# Designing a minibinder against RecU

The starting design is an 87-residue helical minibinder that lays its second helix across the Holliday junction resolvase RecU from Bacillaceae. All structures and binding outcomes here are computed predictions, and none comes from an experiment.

Target sequence: MKKSKTNHGKVFEKEFFNSSPSDIFVQRLKDDTMKFKNVQNCCDFIAYSYPNIFLFELKTTKQKSLPFSNISQYQIDTLNTHSKLSGVITGFVINFRSPNYQTHFVPADKIYDFYYNNSGGRKSFPLEWVQDNGILLPATLIRTRYKFDLSPILSP

Starting binder sequence: QLSMPEKIRVFAEKLAALMKSVSEENGYFKPPIAEHPADPPESPEDVERRRFILEVAFLIFKHFLKRNGLGEKLEELEKLYEEFENS

Co-folded model of the target and the binder:
């Protein structure tokens, strides 16, 4: 029996990083050689596109909704708090592998509000809600990996 | 003996001065703009928030210095961080 399985989380992180424009600083926090424990605790990536700092948490799922159990409450709370600072944009890049690898950036305050106040008893973020509240990052399959157009969030 | 809020403020001031110096010499570097409250932090959570953003600005600036071969400034930056960590 083959044990090898695709780690979709790592694949998505690599695709996202490799979609970075060459003139934009993007850093995966786990790859930093500095020992910044606080920076690594709330998100997967930082980016800087003048005049904004971006803090991104990445999530991928094969389901048509992203379960609350897949998201750290600490990340929801912390990214929401940071988003209140002028010039700091935070949120979740949510990838629905089916259909069509649909990927959206959802601002942290919208994730926070839905999670705590407006889920209607749901325990997940439905694709339809993500489409309505997020910014689409168009995806193109190039050979075996997707490339995203990040300009809708980095250059609005 | 400085409290953590005072250490953060001192490091923020020195970091801002170094970023300004580099920006003036290298006009394509713009320091990240983040809220820079003058008041003391109101809670442990506010201390954490201020420290986090300062460390993100540090990381962005460190990357810029490395990418542009500004080794002397990078050494200055690392000393500022060591002073902050060890104070």
């Amino acid at each position: 029996m083959k044990k090898s399985k695709t780690n979709h989380g790592k694949v998505f992180e690599k695709e996202f990083f490799n979609s970075s424009p060459s003139d934009i600083f993007v850093q995966r926090l786990k790859d930093d050689t500095m020992k910044f424990k606080n920076v690594q605790n709330c998100c997967d990536f930082i980016a800087y596109s003048y005049p904004n700092i971006f803090l991104f948490e990445l999530k991928t799922t094969k389901q048509k909704s992203l379960p609350f159990s897949n998201i750290s409450q600490y990340q929801i709370d912390t990214l929401n708090t940071h988003s209140k600072l002028s010039g700091v944009i935070t949120g979740f890049v949510i990838n629905f592998r089916s259909p069509n690898y649909q990927t959206h950036f959802v601002p942290a305050d919208k994730i926070y509000d839905f999670y705590y106040n407006n889920s209607g008893g749901r325990k997940s973020f439905p694709l339809e809600w993500v489409q309505d509240n997020g910014i689409l990052l168009p995806a193109t399959l190039i050979r075996t990996r997707y490339k995203f157009d990040l300009s809708p969030i980095l250059s609005p | 003996q400085l409290s953590m809020p005072e250490k953060i403020r001192v490091f923020a001031e020195k970091l801002a001065a170094l970023m300004k110096s580099v920006s003036e010499e290298n006009g394509y570097f713009k320091p990240p703009i983040a809220e820079h409250p003058a008041d003391p932090p109101e809670s442990p959570e506010d201390v954490e928030r201020r420290r986090f953003i300062l460390e993100v600005a540090f990381l962005i600036f460190k990357h810029f210095l490395k990418r542009n071969g500004l080794g002397e400034k990078l050494e200055e930056l690392e000393k500022l961080y060591e002073e902050f960590e060890n104070s």

Along helix 2, binder F52 sits among target N38, V39, C42, L55 and H82, while binder V56 and I60 cover a largely hydrophobic strand surface formed by target F25, I46, Y48 and I53. The preceding binder loop makes backbone hydrogen bonds to target Y48 through K30 and P31. A target loop presents F36 to binder E55, F58 and L59, and to Y81 in helix 3.

Each variant is made from, and compared with, the best design so far, called the parent.

## Variant 1: L59→M

L59→M is favored by the calculation and is carried forward. The leucine in helix 2 touches target F36, whereas methionine reaches target M34 and I46. Its flexible, unbranched chain plausibly fits better between these hydrophobic loop and strand residues. Elsewhere, binder Y81 gains contact with target K35, and binder P31 loses its hydrogen bond to target Y48.

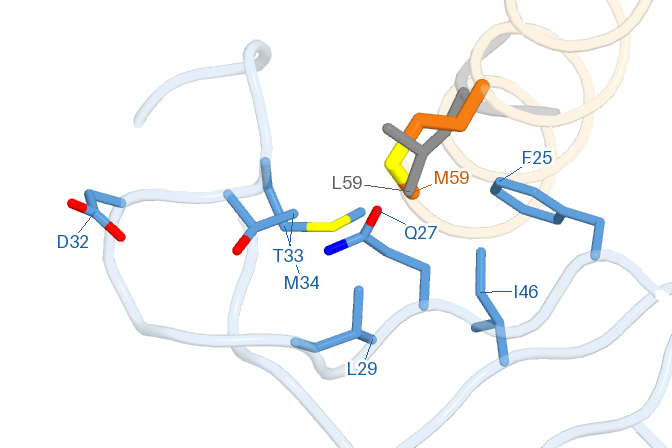
L59→M near target F25, M34 and I46, with the old side chain gray, the new one orange and target residues blue. Throughout, dashed lines are the polar contacts of just the one model drawn; some don't hold up in repeat predictions, and the text doesn't count them.

## Variant 2: K30→E, I33→M, R51→K, K62→L

The calculation finds little difference, so the parent stays. Binder E30 keeps the hydrogen bond to target Y48, as one might expect of a bond made by the backbone. Binder M33 settles against target I53 and L85, where isoleucine only skims the nearby surface, but binder K51 lacks arginine's contact with target F36. K62→L removes a positive charge close to target K35. These gains and losses may cancel, or each may matter little.

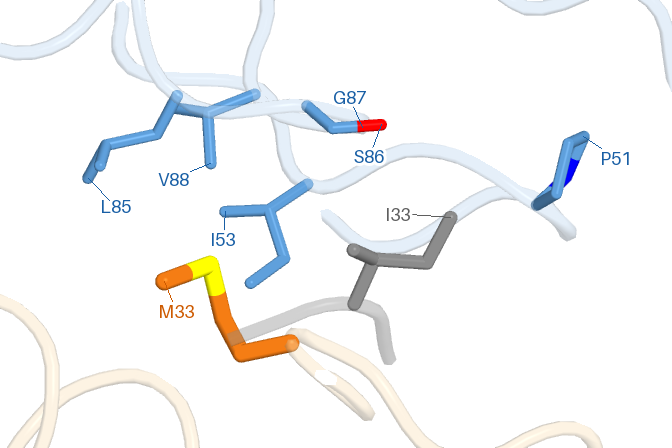
I33→M beside target P51, I53, L85 and V88.

## Variant 3: I8→V, R51→Q, F61→L, H63→D

Together these mutations give a better predicted binder, which becomes the parent. Binder Q51 stays against target V39 but gives up arginine's contact with target F36 and its hydrogen bond to the target K37 backbone. Binder D63 touches target F25 as histidine does, and binder positions 8 and 61 have no lasting target contact before or after.

Binder P31 regains its bond to target Y48, binder M59 adds target F25, and binder E48 leans on target N38. A less positive binder may suit this lysine-rich target, but no single mutation can take the credit.

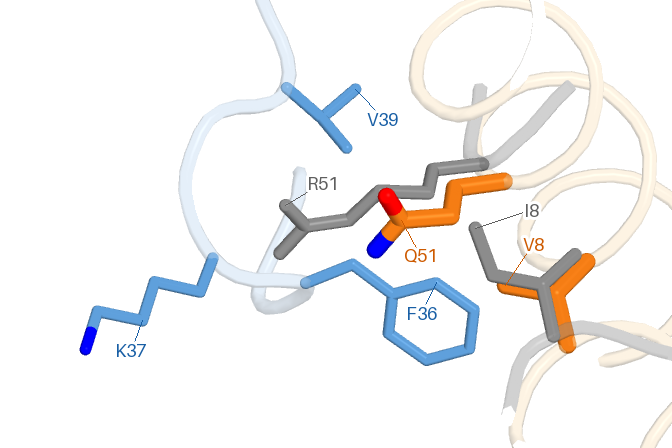
R51→Q and I8→V, shown with target F36, K37 and V39.

## Variant 4: V56→I

V56→I leaves predicted binding about the same and is not kept. Either side chain reaches from helix 2 to target I46 and I53, so this hydrophobic patch seems to accept an extra carbon without rewarding it. Binder A34 gains contact with target L85, while binder E48 loses target N38.

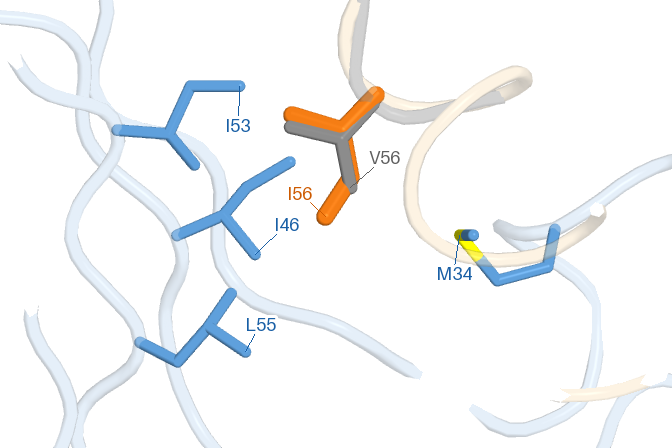
V56→I among target M34, I46, I53 and L55.

## Variant 5: A16→L

The calculation disfavors A16→L, and the parent stands. Neither residue at this helix 1 position has a persistent target contact, and a new contact between binder Y81 and target K35 does not explain the decline. The larger leucine may disturb the binder's own packing.

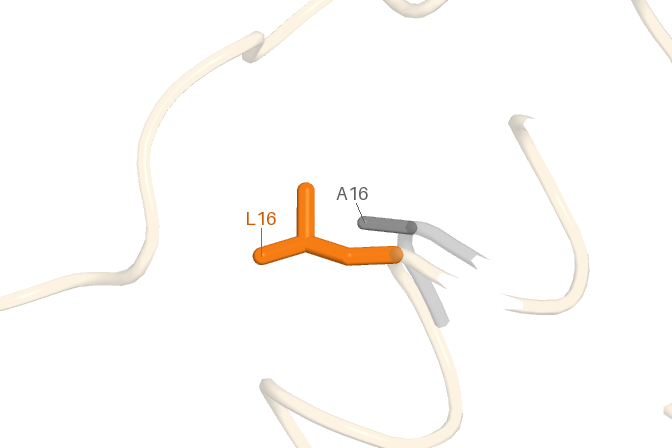
A16→L, with no target residue close enough to be drawn.

## Variant 6: P32→A, E35→F, E55→Q, F84→I

This set is neither favored nor disfavored, and is left behind. In the binder loop, A32 loses proline's fit against target Y48 and I53, and position 35 makes no steady contact either way. Binder I84 still meets target F36, which binder V8 now touches too.

Binder Q55 keeps glutamate's hydrogen bonds to the backbone of target K35 and F36. An amide oxygen can accept such bonds, which suggests that they do not require a negative charge.

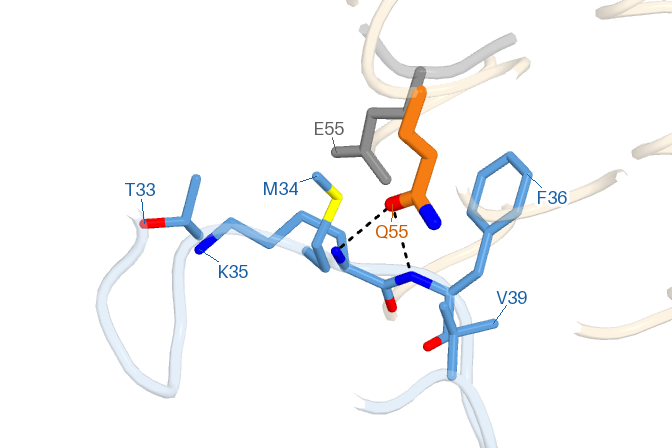
E55→Q alongside target M34, K35 and F36.

## Variant 7: P31→K, Y81→M

The pair makes a much poorer predicted binder and is dropped. Binder K31 lacks proline's backbone hydrogen bond to target Y48, while binder M81 preserves tyrosine's contact with target F36. Binder E48 and Q51 also lose contact with target N38 and V39, respectively.

Variant 1 loses the same hydrogen bond and still improves, so that loss alone is a weak explanation. Proline's rigidity may help shape the loop, although this variant cannot separate the two mutations.

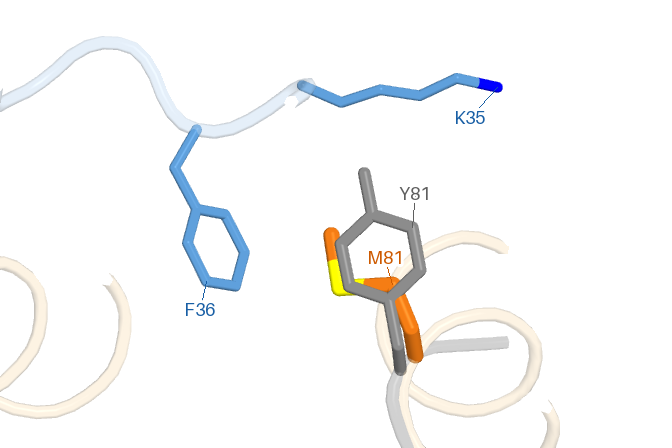
Y81→M next to target K35 and F36.

## Variant 8: E48→I, R49→Y, E55→V, F84→Y

This combination is disfavored by the calculation, leaving the parent in place. Binder V55 still touches target M34 and F36, but its side chain cannot hydrogen-bond to the loop backbone. Binder I48 likewise loses glutamate's bond to the target Q40 backbone, along with contacts to target N38 and V39. Binder Y49 adds target T78, and binder Y84 stays on target F36. A reasonable inference is that added hydrophobic surface does not repay the loss of polar partners for the target's backbone.

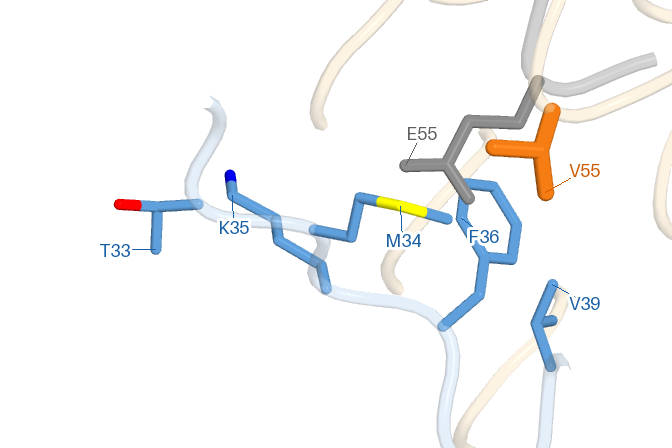
E55→V with target M34, K35, F36 and V39.

## Variant 9: P32→S, E35→Q, V56→N, R67→Q

The calculation strongly disfavors these mutations, and none is kept. The binder adopts a different pose, in which its N56 lies by target R97, S98 and P99 and hydrogen-bonds to them, instead of covering target I46 and I53 as valine does. Binder S32 loses target Y48 and I53, binder Q67 loses arginine's bonds to the backbone of target S22 and I24, and binder position 35 remains unengaged. Making two nonpolar contact residues polar probably removes much of what holds the binder on the strands.

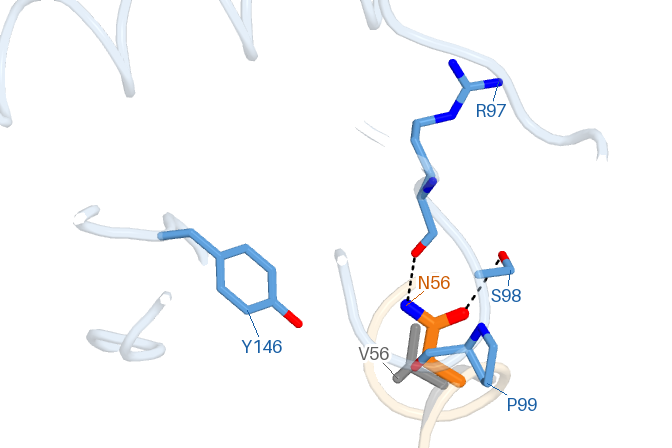
V56→N with the two binders superimposed, near target R97, S98, P99 and Y146.

## Variant 10: A34→I, E48→N, I53→L, R67→K

Predicted binding is essentially unchanged, and so the parent remains. Binder N48 and K67 lose their predecessors' hydrogen bonds to the target backbone. Binder L53 keeps target H82 but loses target L85, and binder I34 finds no stable partner. The contacts do not explain why these losses cost so little, but the bonds from binder positions 48 and 67 appear dispensable here.

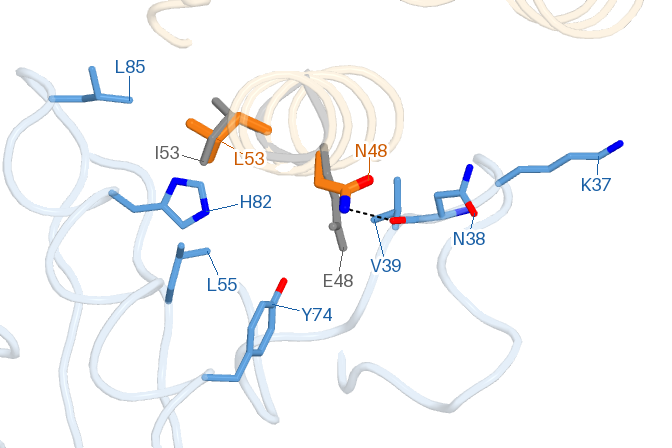
Binder I53→L and E48→N near target N38, V39, Y74, H82 and L85.

## Variant 11: I33→Q, E48→P, F52→L, L54→F

The result is a poorer predicted binder, which is set aside. In the parent, binder F52 fills a pocket lined by target L29, M34, V39, C42, L55 and H82, and the smaller leucine reaches only target L55 and H82. Binder P48 loses the bond to target Q40, binder Q33 leaves target P51, and binder position 54 only grazes target F36 either way. An underfilled pocket is a likely contributor, though it is not tested alone.

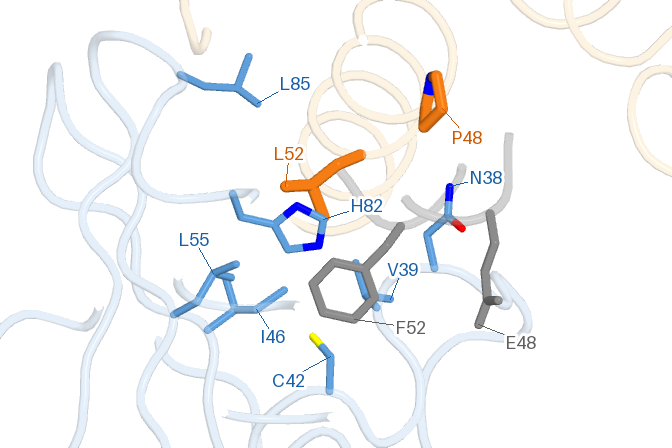
F52→L and E48→P with target N38, V39, C42, L55 and H82.

## Variant 12: R67→K, Y81→M

This pair is favored by the calculation, and both mutations pass into the parent. From helix 3, binder M81 lies against target K35 as well as F36, where tyrosine meets only F36. Flexible methionine may follow this loop more closely. Binder K67 gives up arginine's bonds to the backbone of target S22 and I24.

Both mutations appear earlier in other combinations without a gain, so the credit cannot be divided. Their success here does point to P31→K as the likelier liability in variant 7.

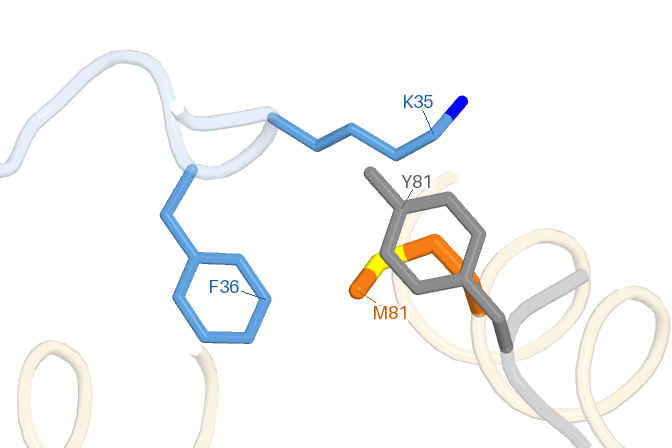
Y81→M beside target K35 and F36.

## Variant 13: I53→L, V56→F, M59→K, E85→A

These mutations yield a far poorer predicted binder and are discarded. The variant cannot be placed reliably on the target, so only the parent's contacts offer clues. There, binder M59 nestles among target F25, M34 and I46, where lysine would bring a charge into nonpolar surroundings. Phenylalanine at binder position 56 may also be too large for a site that accepts valine or isoleucine. I53→L is tolerated in variant 10, and binder E85 only brushes target K35, making those mutations weaker suspects.

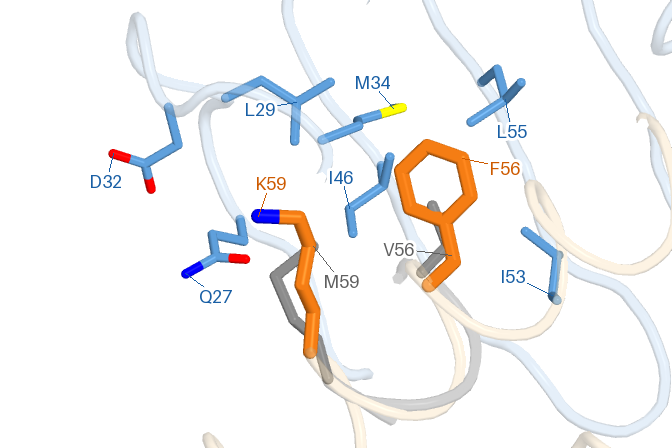
M59→K and V56→F with target L29, M34, I46, I53 and L55.

## Variant 14: Q51→M, F52→W, E55→F, F84→W

The set is heavily disfavored by the calculation, and the parent is retained. Binder W52 reaches target Q40 and N41 but loses target L55, suggesting that the larger ring sits differently in the pocket. Binder F55 still covers the target loop but loses the bonds to its K35 and F36 backbone. The bonds from binder position 51 to target N38 and from binder E48 to target Q40 also disappear, while binder W84 stays on target F36. As in variant 8, nonpolar contact seems a poor substitute for hydrogen bonding along this loop.

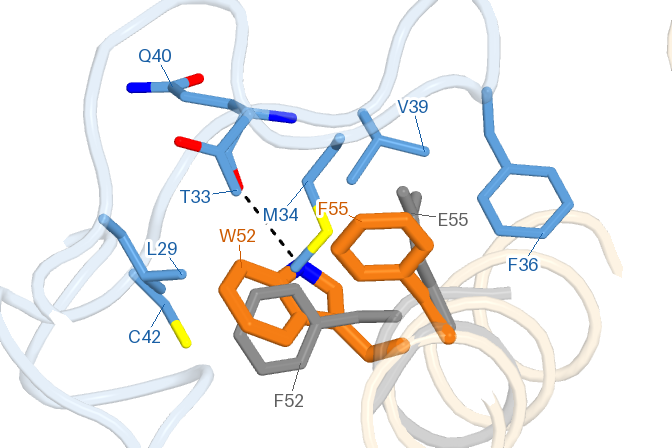
F52→W and E55→F among target L29, M34, F36, V39, Q40 and C42.

## Variant 15: L77→A

L77→A makes a poorer predicted binder and is not adopted. Neither residue at this helix 3 position steadily touches the target, yet the pose shifts. Binder F58 and M59 gain contact with target F36 as binder F11 loses it, and binder E48 leaves target V39. Leucine may support the helix packing that positions the interface.

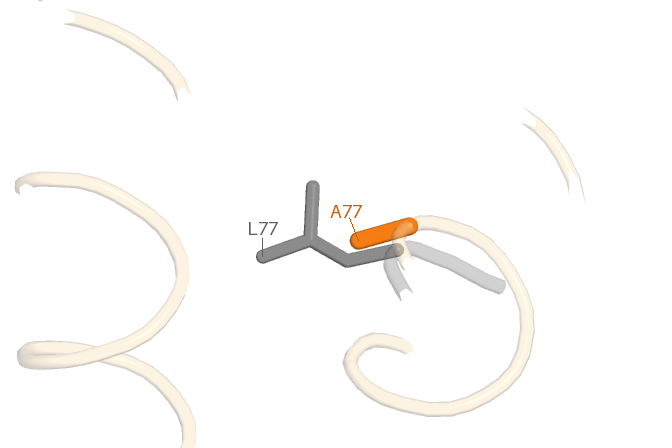
L77→A, with no target residue within drawing distance.

## Variant 16: I33→Y, F52→L, V56→R, M81→E

The calculation disfavors this variant by a wide margin, so the parent stays. No trustworthy bound arrangement emerges, and the new contacts are unknown. Judging from the parent, binder R56 would push a long, charged side chain against target I46 and I53, and binder L52 would underfill its pocket. Binder E81 replaces a nonpolar partner of target F36, while binder Y33 adds bulk by target P51, S86 and G87. Any of these could contribute.

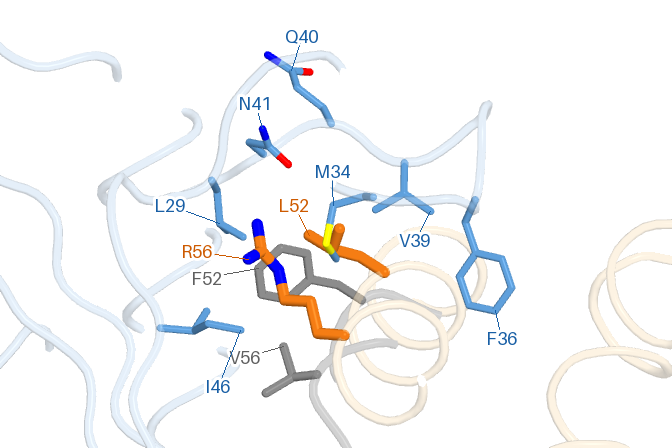
F52→L and V56→R overlaid on the parent's pose, with target L29, M34, V39 and I46.

## Variant 17: P31→E, I33→F, E48→K, F52→I

A much poorer predicted binder results, and it is not carried forward. The pose shifts, and binder I52 touches target N38 and H82 while missing most of phenylalanine's pocket. Binder positions 30 and 31 lose their backbone bonds to target Y48, although binder F33 now rests on target Y48 and I53. Binder K48 trades bonds to target Q40 and Y74 for one to target N38. The decline fits the earlier variants that replace binder P31 or F52, without isolating either.

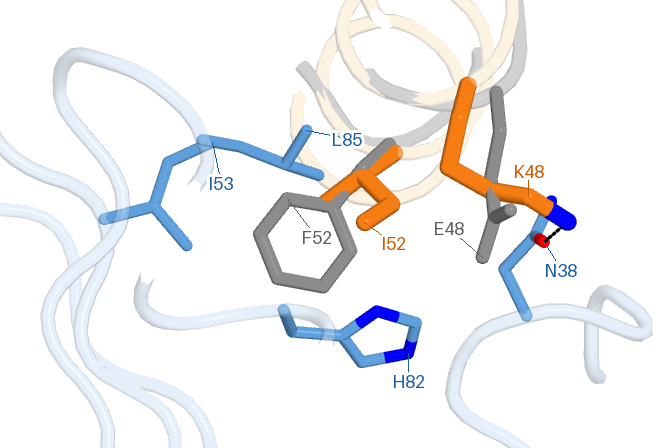
F52→I and E48→K with the two binders superimposed, near target N38, I53, H82 and L85.

## The resulting design

Variant 12 is the best overall, a far better predicted binder than the start, with a confidently modelled interface. It carries L59→M from variant 1, then I8→V, R51→Q, F61→L and H63→D from variant 3, and its own R67→K and Y81→M.

Final binder sequence: QLSMPEKVRVFAEKLAALMKSVSEENGYFKPPIAEHPADPPESPEDVERRQFILEVAFMILKDFLKKNGLGEKLEELEKLMEEFENS

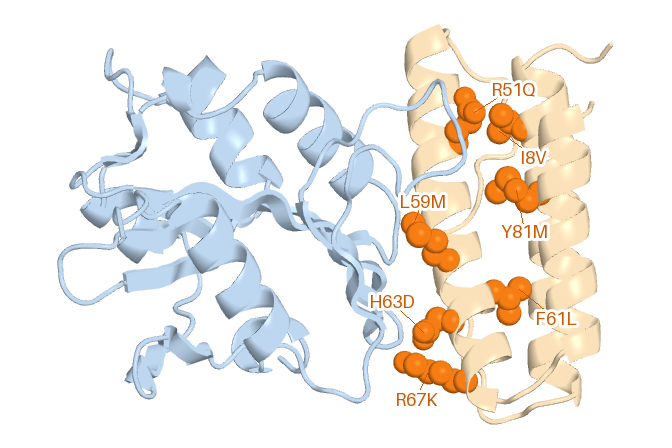
The whole final complex, with the target pale blue, the binder pale orange and side chains that differ from the start as orange spheres.

## What RecU wants from a binder

The predictions favor a hydrophobic face on helix 2 with closely matched side-chain sizes. Binder position 52 is best served by phenylalanine, position 56 by valine or isoleucine, and position 59 by methionine, the only improvement shown by a single mutation. Binder I60 extends this face over the target strands, while binder R49 and I53 flank it at target H82.

Along the target loop from M34 to Q40, the favored designs mix polar and nonpolar contacts. Glutamate or glutamine at binder position 55 hydrogen-bonds to the backbone, binder Q51 bonds to target N38, and binder F11, M81 and F84 gather around target F36. The binder's own loop meets target Y48 and fares best with P31 retained. Binder positions 48 and 67 appear more forgiving.

The predictions argue against charged or polar residues at binder positions 56 and 59, smaller or larger replacements for F52, and purely hydrophobic residues at position 55, although these lessons come from combined mutations. They also favor leaving binder A16 and L77 alone, since even residues away from the target can affect predicted binding.